# Substitutions in a minibinder against a ketosteroid isomerase homolog

A phenylalanine in a loop just beyond a hydrophobic helix was the most distinctive residue of the site on the target, a ketosteroid isomerase homolog from Bacteroidota. Binding was never measured; all structures and outcomes described here were computed.

Target sequence: MKIQRFKSIALILLISGFYFNTMAQTKEEQTIRKLEGLESQAVLKGDIAALLNTYWSPELVVNNPANIVVTRPQIVELIKSGKIAYTIFEKFIEKISIIGNTAIVMGREEVKPEKATDHAGKTVIRRYTNIWMKLDDKWELVGRQATISSVQ

Starting binder, with 91 residues and three helices: NFEEIYKEIDEISEKIKEILREMFKIADEGTDDEKFIELLKELEKLLKELEEKIQELMAMGDNSLELERAKNDALTFMTNREIVVEEFLAN

Backbone model:
């Protein structure tokens, strides 16, 4: 059972890895796209430890969907109070631009807020920009904008 | 046109996500049944179909904003699938 399922999952990983490599994506683009997905999952889970230790720079500033600029400690308090809580948080990347040690990601997000988050229970579409910087061989999110374009 | 190809990619992508969820559920429950093997075969078929459609999309030479957006969405779907599989293996 475990060995057969491990072999099946390893095959899927090999297929995914091969397929990904043949799509003519730079290593840096692949890394940033993966970080965007992993960061989204950490936000969706409310995993503050992962966000602080792995993804978010201490210098992170966010121009948020409520039209307020917030710092990293303020974002943590918003998560703890249920004001950043989602049942769906998906990113649709339209462009990744990498210039030296800086990566700029732009696109849209689909979220379903919950708890004390604005528009809880609705589907919210946002336009977003994420700015990642590579410092000491580690990419961290240093800047973000997310602006509501529609509420459904 | 690229809009039809993109729609097909989205449909295949949704089928793949559903199959992965079911396969992980069966693996987590510890059942070793014919259903898991059937889902694996269907997953391989859908991955091949998806690859063919994405290659068709990436080969298009149009510089439209909509086409570039579709190319990035397809790449992002592939990356998100990898994340899901890696999360499973980390258990």
């Amino acid at each position: 059972m475990k060995i057969q399922r491990f072999k099946s999952i390893a095959l899927i990983l090999l297929i995914s890895g091969f397929y990904f490599n043949t799509m003519a994506q730079t290593k840096e683009e692949q890394t940033i796209r993966k970080l965007e997905g992993l960061e989204s999952q950490a936000v969706l889970k409310g995993d503050i430890a992962a966000l602080l230790n792995t993804y978010w720079s201490p210098e992170l500033v966010v121009n948020n969907p409520a039209n307020i600029v917030v710092t990293r400690p303020q974002i943590v308090e918003l998560i703890k109070s249920g004001k950043i809580a989602y049942t769906i948080f998906e990113k649709f990347i339209e462009k990744i631009s990498i210039i030296g040690n800086t990566a700029i990601v732009m696109g849209r997000e689909e979220v379903k807020p919950e708890k004390a988050t604005d528009h809880a229970g609705k589907t919210v579409i946002r336009r977003y920009t994420n700015i990642w910087m590579k410092l000491d061989d580690k990419w961290e999110l240093v800047g973000r904008q997310a602006t509501i374009s529609s509420v459904q | 046109n690229f809009e039809e190809i993109y729609k097909e990619i989205d449909e295949i992508s949704e089928k793949i996500k559903e199959i992965l969820r079911e396969m992980f559920k069966i693996a987590d429950e510890g059942t070793d049944d014919e259903k898991f093997i059937e889902l694996l075969k269907e997953l391989e078929k859908l991955l091949k179909e998806l690859e063919e459609k994405i290659q068709e999309l990436m080969a298009m030479g149009d510089n439209s904003l909509e086409l570039e957006r579709a190319k990035n969405d397809a790449l992002t779907f592939m990356t998100n699938r990898e994340i899901v599989v890696e999360e499973f293996l980390a258990n």

Each trial substituted binder residues in the parent sequence, the best design up to that point, and was compared with it.

(1) The first trial changed T to D at position 76, in helix 3. The starting binder could not be placed reliably on the target, so the contacts of T76 were unknown. The variant was a poorer predicted binder. It too lacked a reliable placement, leaving the loss unexplained.

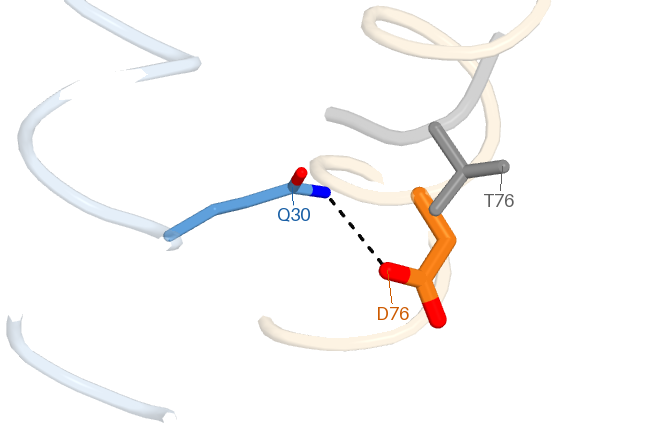
T to D at position 76 near target Q30, with the old binder overlaid on the new pose (old side chain gray, new orange, target residues blue). Throughout, dashed lines are the polar contacts of just the one model drawn; a bond that most other predictions lack is treated as absent in the text.

(2) I to L at position 26, in helix 1, was paired with E to Y at position 86, in helix 3. Neither original residue had known partners. The variant was level with the parent sequence by the score, and its docking remained uncertain.

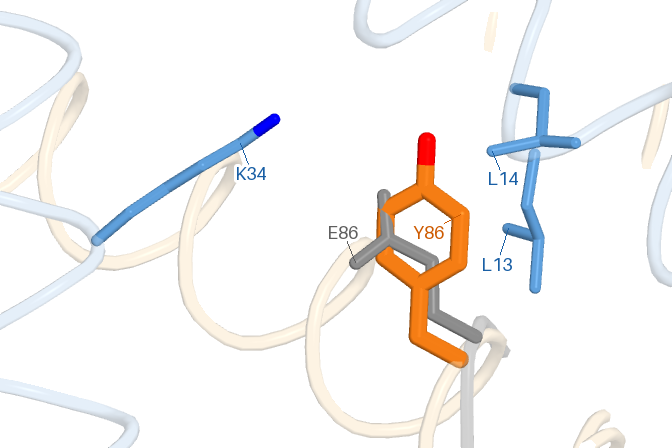
E to Y at position 86, with target L13, L14 and K34.

(3) Two helix 3 residues with undefined contacts were changed, R to K at position 69 and L to D at position 75. The result was inferior by the score. No dependable arrangement emerged to suggest why.

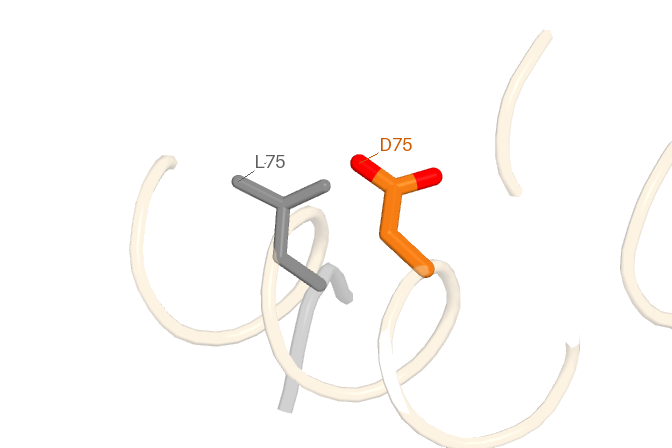
L to D at position 75, with the old binder overlaid on the new pose and no target residue near enough to draw.

(4) L to V at position 50 shortened a helix 2 side chain whose partners were unknown. Predicted binding was essentially unchanged, and V50 made no consistent contact with the target.

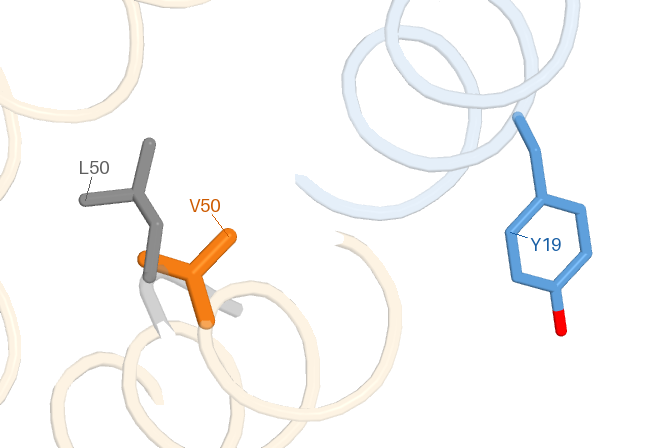
L to V at position 50, with target Y19.

(5) T to S at position 31, in a loop, accompanied L to A at position 40, in helix 2, both without assignable contacts. This gave neither a better nor a poorer predicted binder. The smaller residues did not steadily engage the target, and the starting design remained the parent sequence.

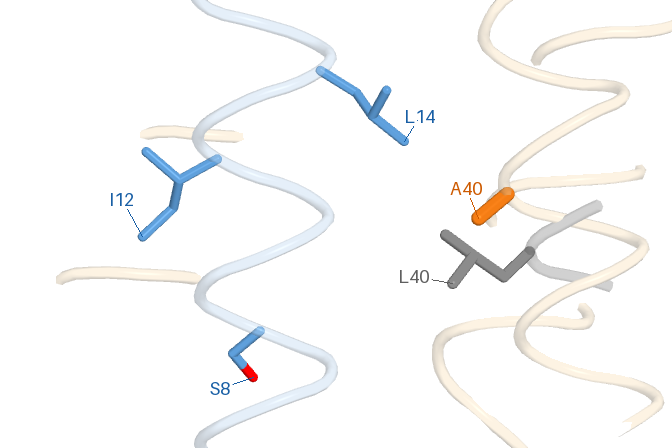
L to A at position 40, with target S8, I12 and L14.

(6) E to F at position 51 put an aromatic ring in place of a helix 2 carboxylate with no established partner. By the score, the variant was inferior. Its placement was too uncertain to explain the decline.

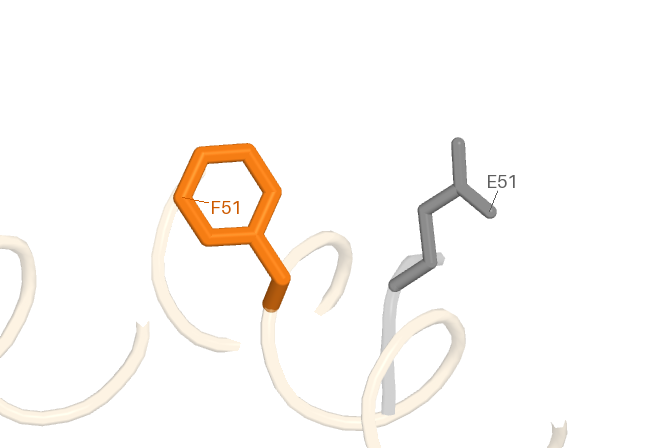
E to F at position 51, with the old binder overlaid on the new pose and no target residue within drawing range.

(7) The same glutamate, its contacts still undefined, was changed from E to S at position 51. A better predicted binder resulted and became the parent sequence. S51 lay against F20 in the target loop. A small side chain may have let this ring approach more easily than glutamate or phenylalanine did.

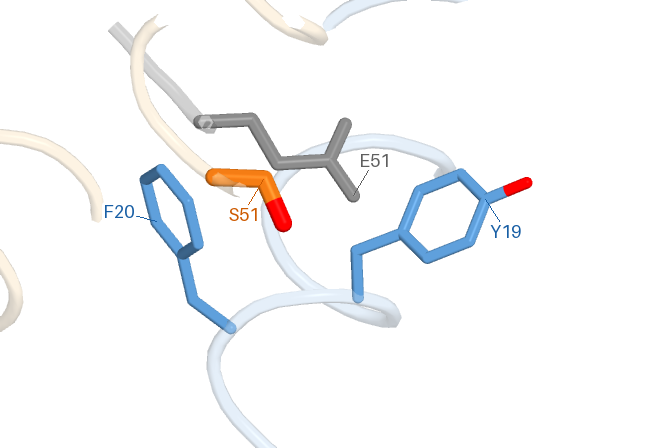
E to S at position 51, with target Y19 and F20.

(8) M to I at position 58, in helix 2, was combined with L to Q at position 75. M58 had touched target A24, while L75 had rested against target A24, Q25 and R33. The variant was far inferior by the score and no longer docked reliably. A polar amide may have suited the leucine's niche badly, although the branched isoleucine could also have been responsible.

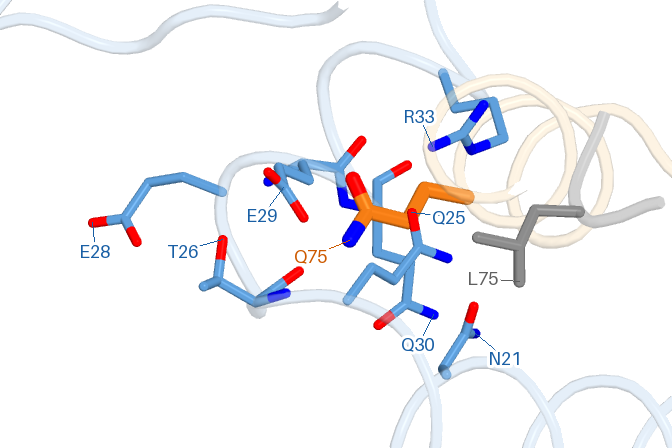
L to Q at position 75, overlaid on the earlier pose, with target residues including Q25 and R33.

(9) E to K at position 68 and L to F at position 75 both altered helix 3. E68 had formed a salt bridge with target K95, and L75 had met target A24, Q25 and R33. The pair produced a far poorer predicted binder, without a trustworthy placement. Repulsion between the lysines or crowding by the larger ring was plausible, but the two could not be separated.

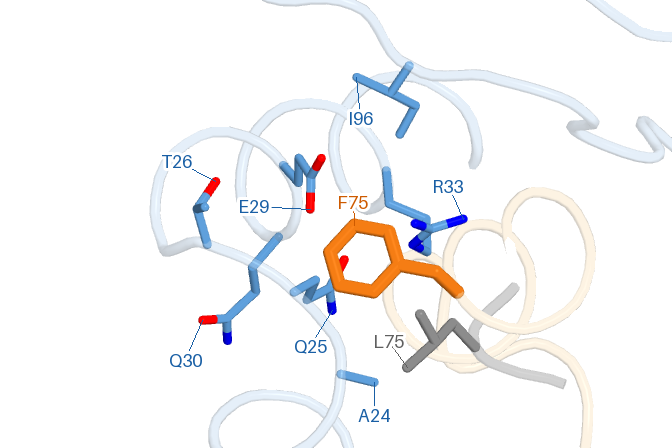
L to F at position 75, overlaid on the earlier pose, with target residues including A24, Q25 and R33.

(10) I to F at position 37 enlarged a helix 2 residue that had no persistent target contact. The score hardly moved, and the substitution was not kept. F37 met target F6, and binder R69 gained a salt bridge to target E94. However, binder D28, L43 and L50 lost contact with target K2, I12 and F20, respectively, which perhaps cancelled the gains.

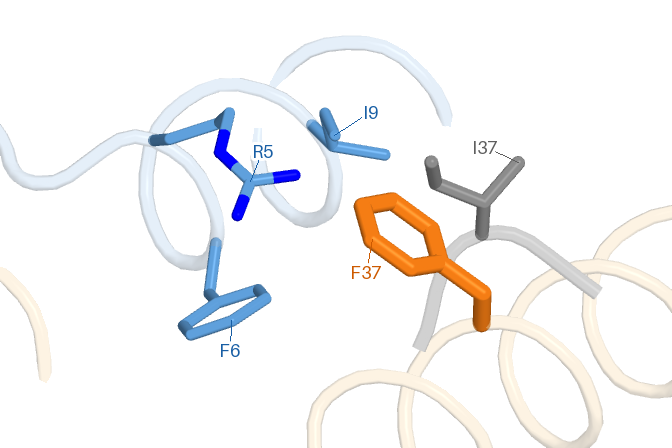
I to F at position 37, with target R5, F6 and I9.

(11) E to Q at position 44, in helix 2, was made with N to Y at position 80, in helix 3. E44 had lacked a steady partner, and N80 had only grazed target G37. The variant was far superior by the score, and both substitutions were carried forward. Q44 lay against target I12 and hydrogen bonded to its backbone and to target S16. Y80 covered target G37 and hydrogen bonded to the backbone of target K91. The binder also shifted: its K17 and R21 formed salt bridges with target E110 and E90, respectively, while its F24, I26 and A27 lost contacts at target R5 and F6. A neutral amide probably suited the hydrophobic target helix, and glycine likely left room for a ring, but neither substitution was tested alone.

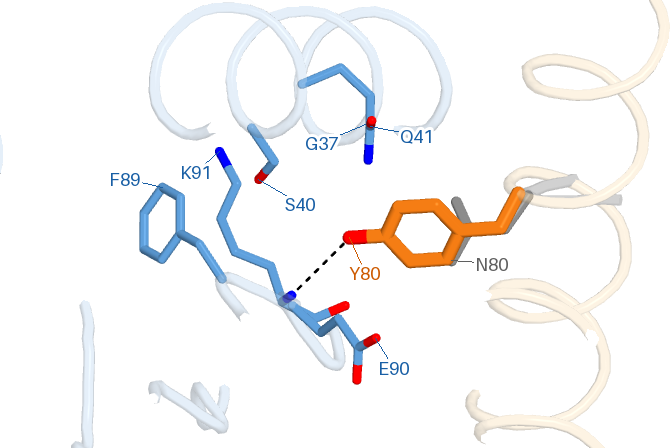
N to Y at position 80, with target residues including G37, Q41 and K91.

(12) I to F at position 37 recurred, now with K to Q at position 71, in helix 3. I37 had touched target I9, and K71 target M23. This better predicted binder became the parent sequence. F37 spread across target S8, I9 and I12, while Q71 kept the M23 contact and hydrogen bonded to the backbone of target T22. Binder Q44 and F88 also gained contacts with target L13 and R5, respectively. The benefit could have come from the glutamine, from the ring fitting better after the shift, or both.

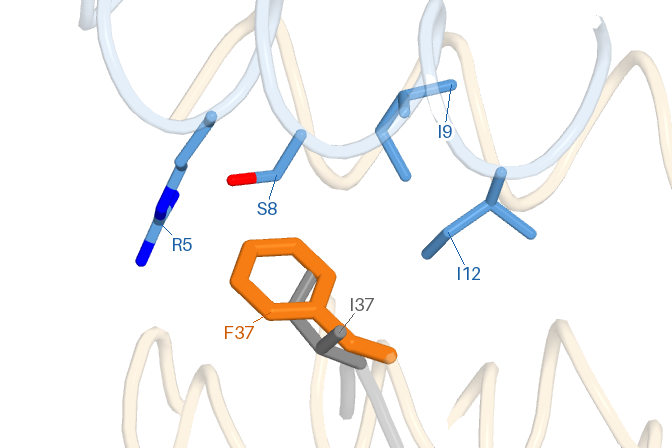
I to F at position 37, with target R5, S8, I9 and I12.

(13) S to E at position 51 was joined by Q to M at position 55, also in helix 2. S51 had contacted target F20, and Q55 had brushed target N21 and T22. Predicted binding was comparable, so the parent sequence stood. E51 still met F20, and M55 leaned on T22. Serine's earlier advantage may have faded in the shifted interface, or methionine may have offset its loss.

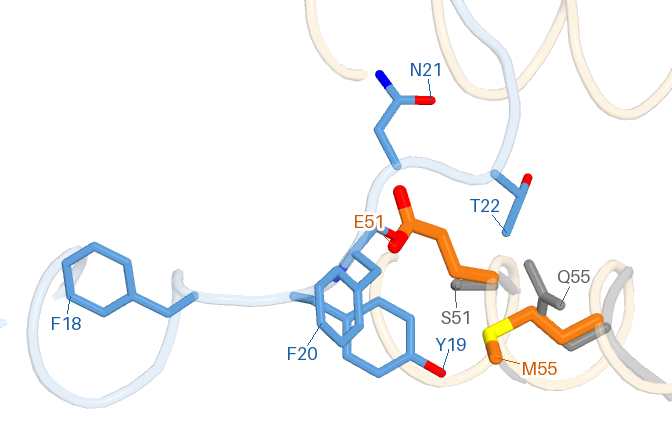
S to E at position 51 and Q to M at position 55, with target F18 through T22.

(14) K to N at position 48 replaced a helix 2 lysine that had no regular target partner. The variant was about equal by the score and was not retained. N48 hydrogen bonded to the backbone of target S16, and binder S51 reached target Y19. The new bond may merely have replaced one to water.

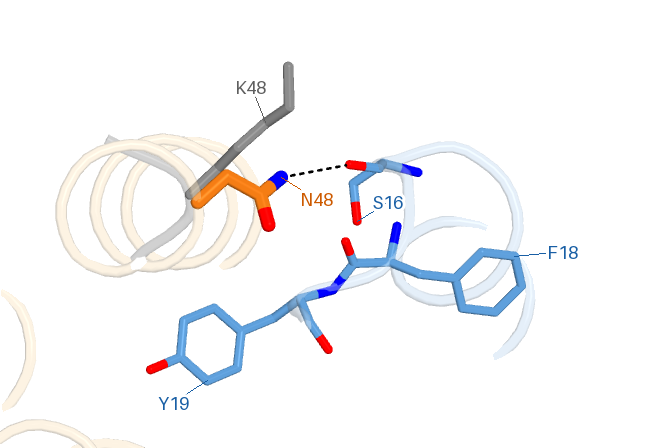
K to N at position 48, with target S16, F18 and Y19.

(15) L to V at position 40 was paired with Q to E at position 55. L40 had sat against target I9 and I12, and Q55 had skimmed target N21 and T22. An equivalent predicted binder resulted, and neither substitution was adopted. V40 retained only I12, and E55 lightly touched N21, suggesting some tolerance at both positions.

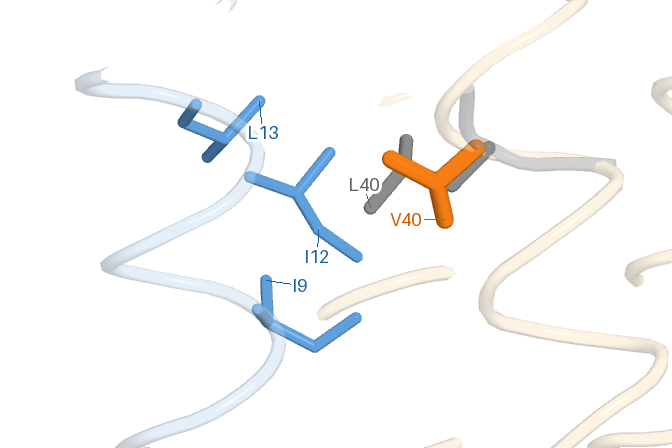
L to V at position 40, with target I9, I12 and L13.

The best design came from trial 12 and carried F37, Q44, S51, Q71 and Y80. It was a far better predicted binder than the start, with a confidently modelled interface.

Final sequence: NFEEIYKEIDEISEKIKEILREMFKIADEGTDDEKFFELLKELQKLLKELSEKIQELMAMGDNSLELERAQNDALTFMTYREIVVEEFLAN

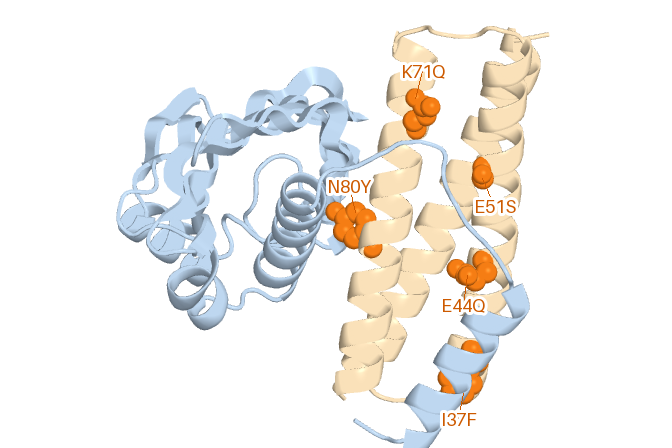
The final complex, with the target pale blue, the binder pale orange and side chains differing from the start as orange spheres.

The predictions favored a binder spanning the target's first helix, the following loop and the neighboring helix and strands. Hydrophobic binder residues at positions 36, 37 and 40 covered target I9 and I12, beside a neutral amide at 44. At the loop, binder S51, A74 and M78 met target F20, and an amide at 71 bonded to the backbone. Serine at 51 helped early, when phenylalanine hurt, but later seemed replaceable. Binder Y80 supplied a ring over target G37 and a hydrogen bond to the adjacent strand, while binder T76 and F77 covered target F92. Complementary charges paired binder K17, R21, E68 and D73 with target E110, E90, K95 and R108, respectively. The predictions argued against aspartate at 76, tested only in the starting design, and against reversing the charge at 68 or replacing leucine at 75, although those changes were tested only in paired substitutions.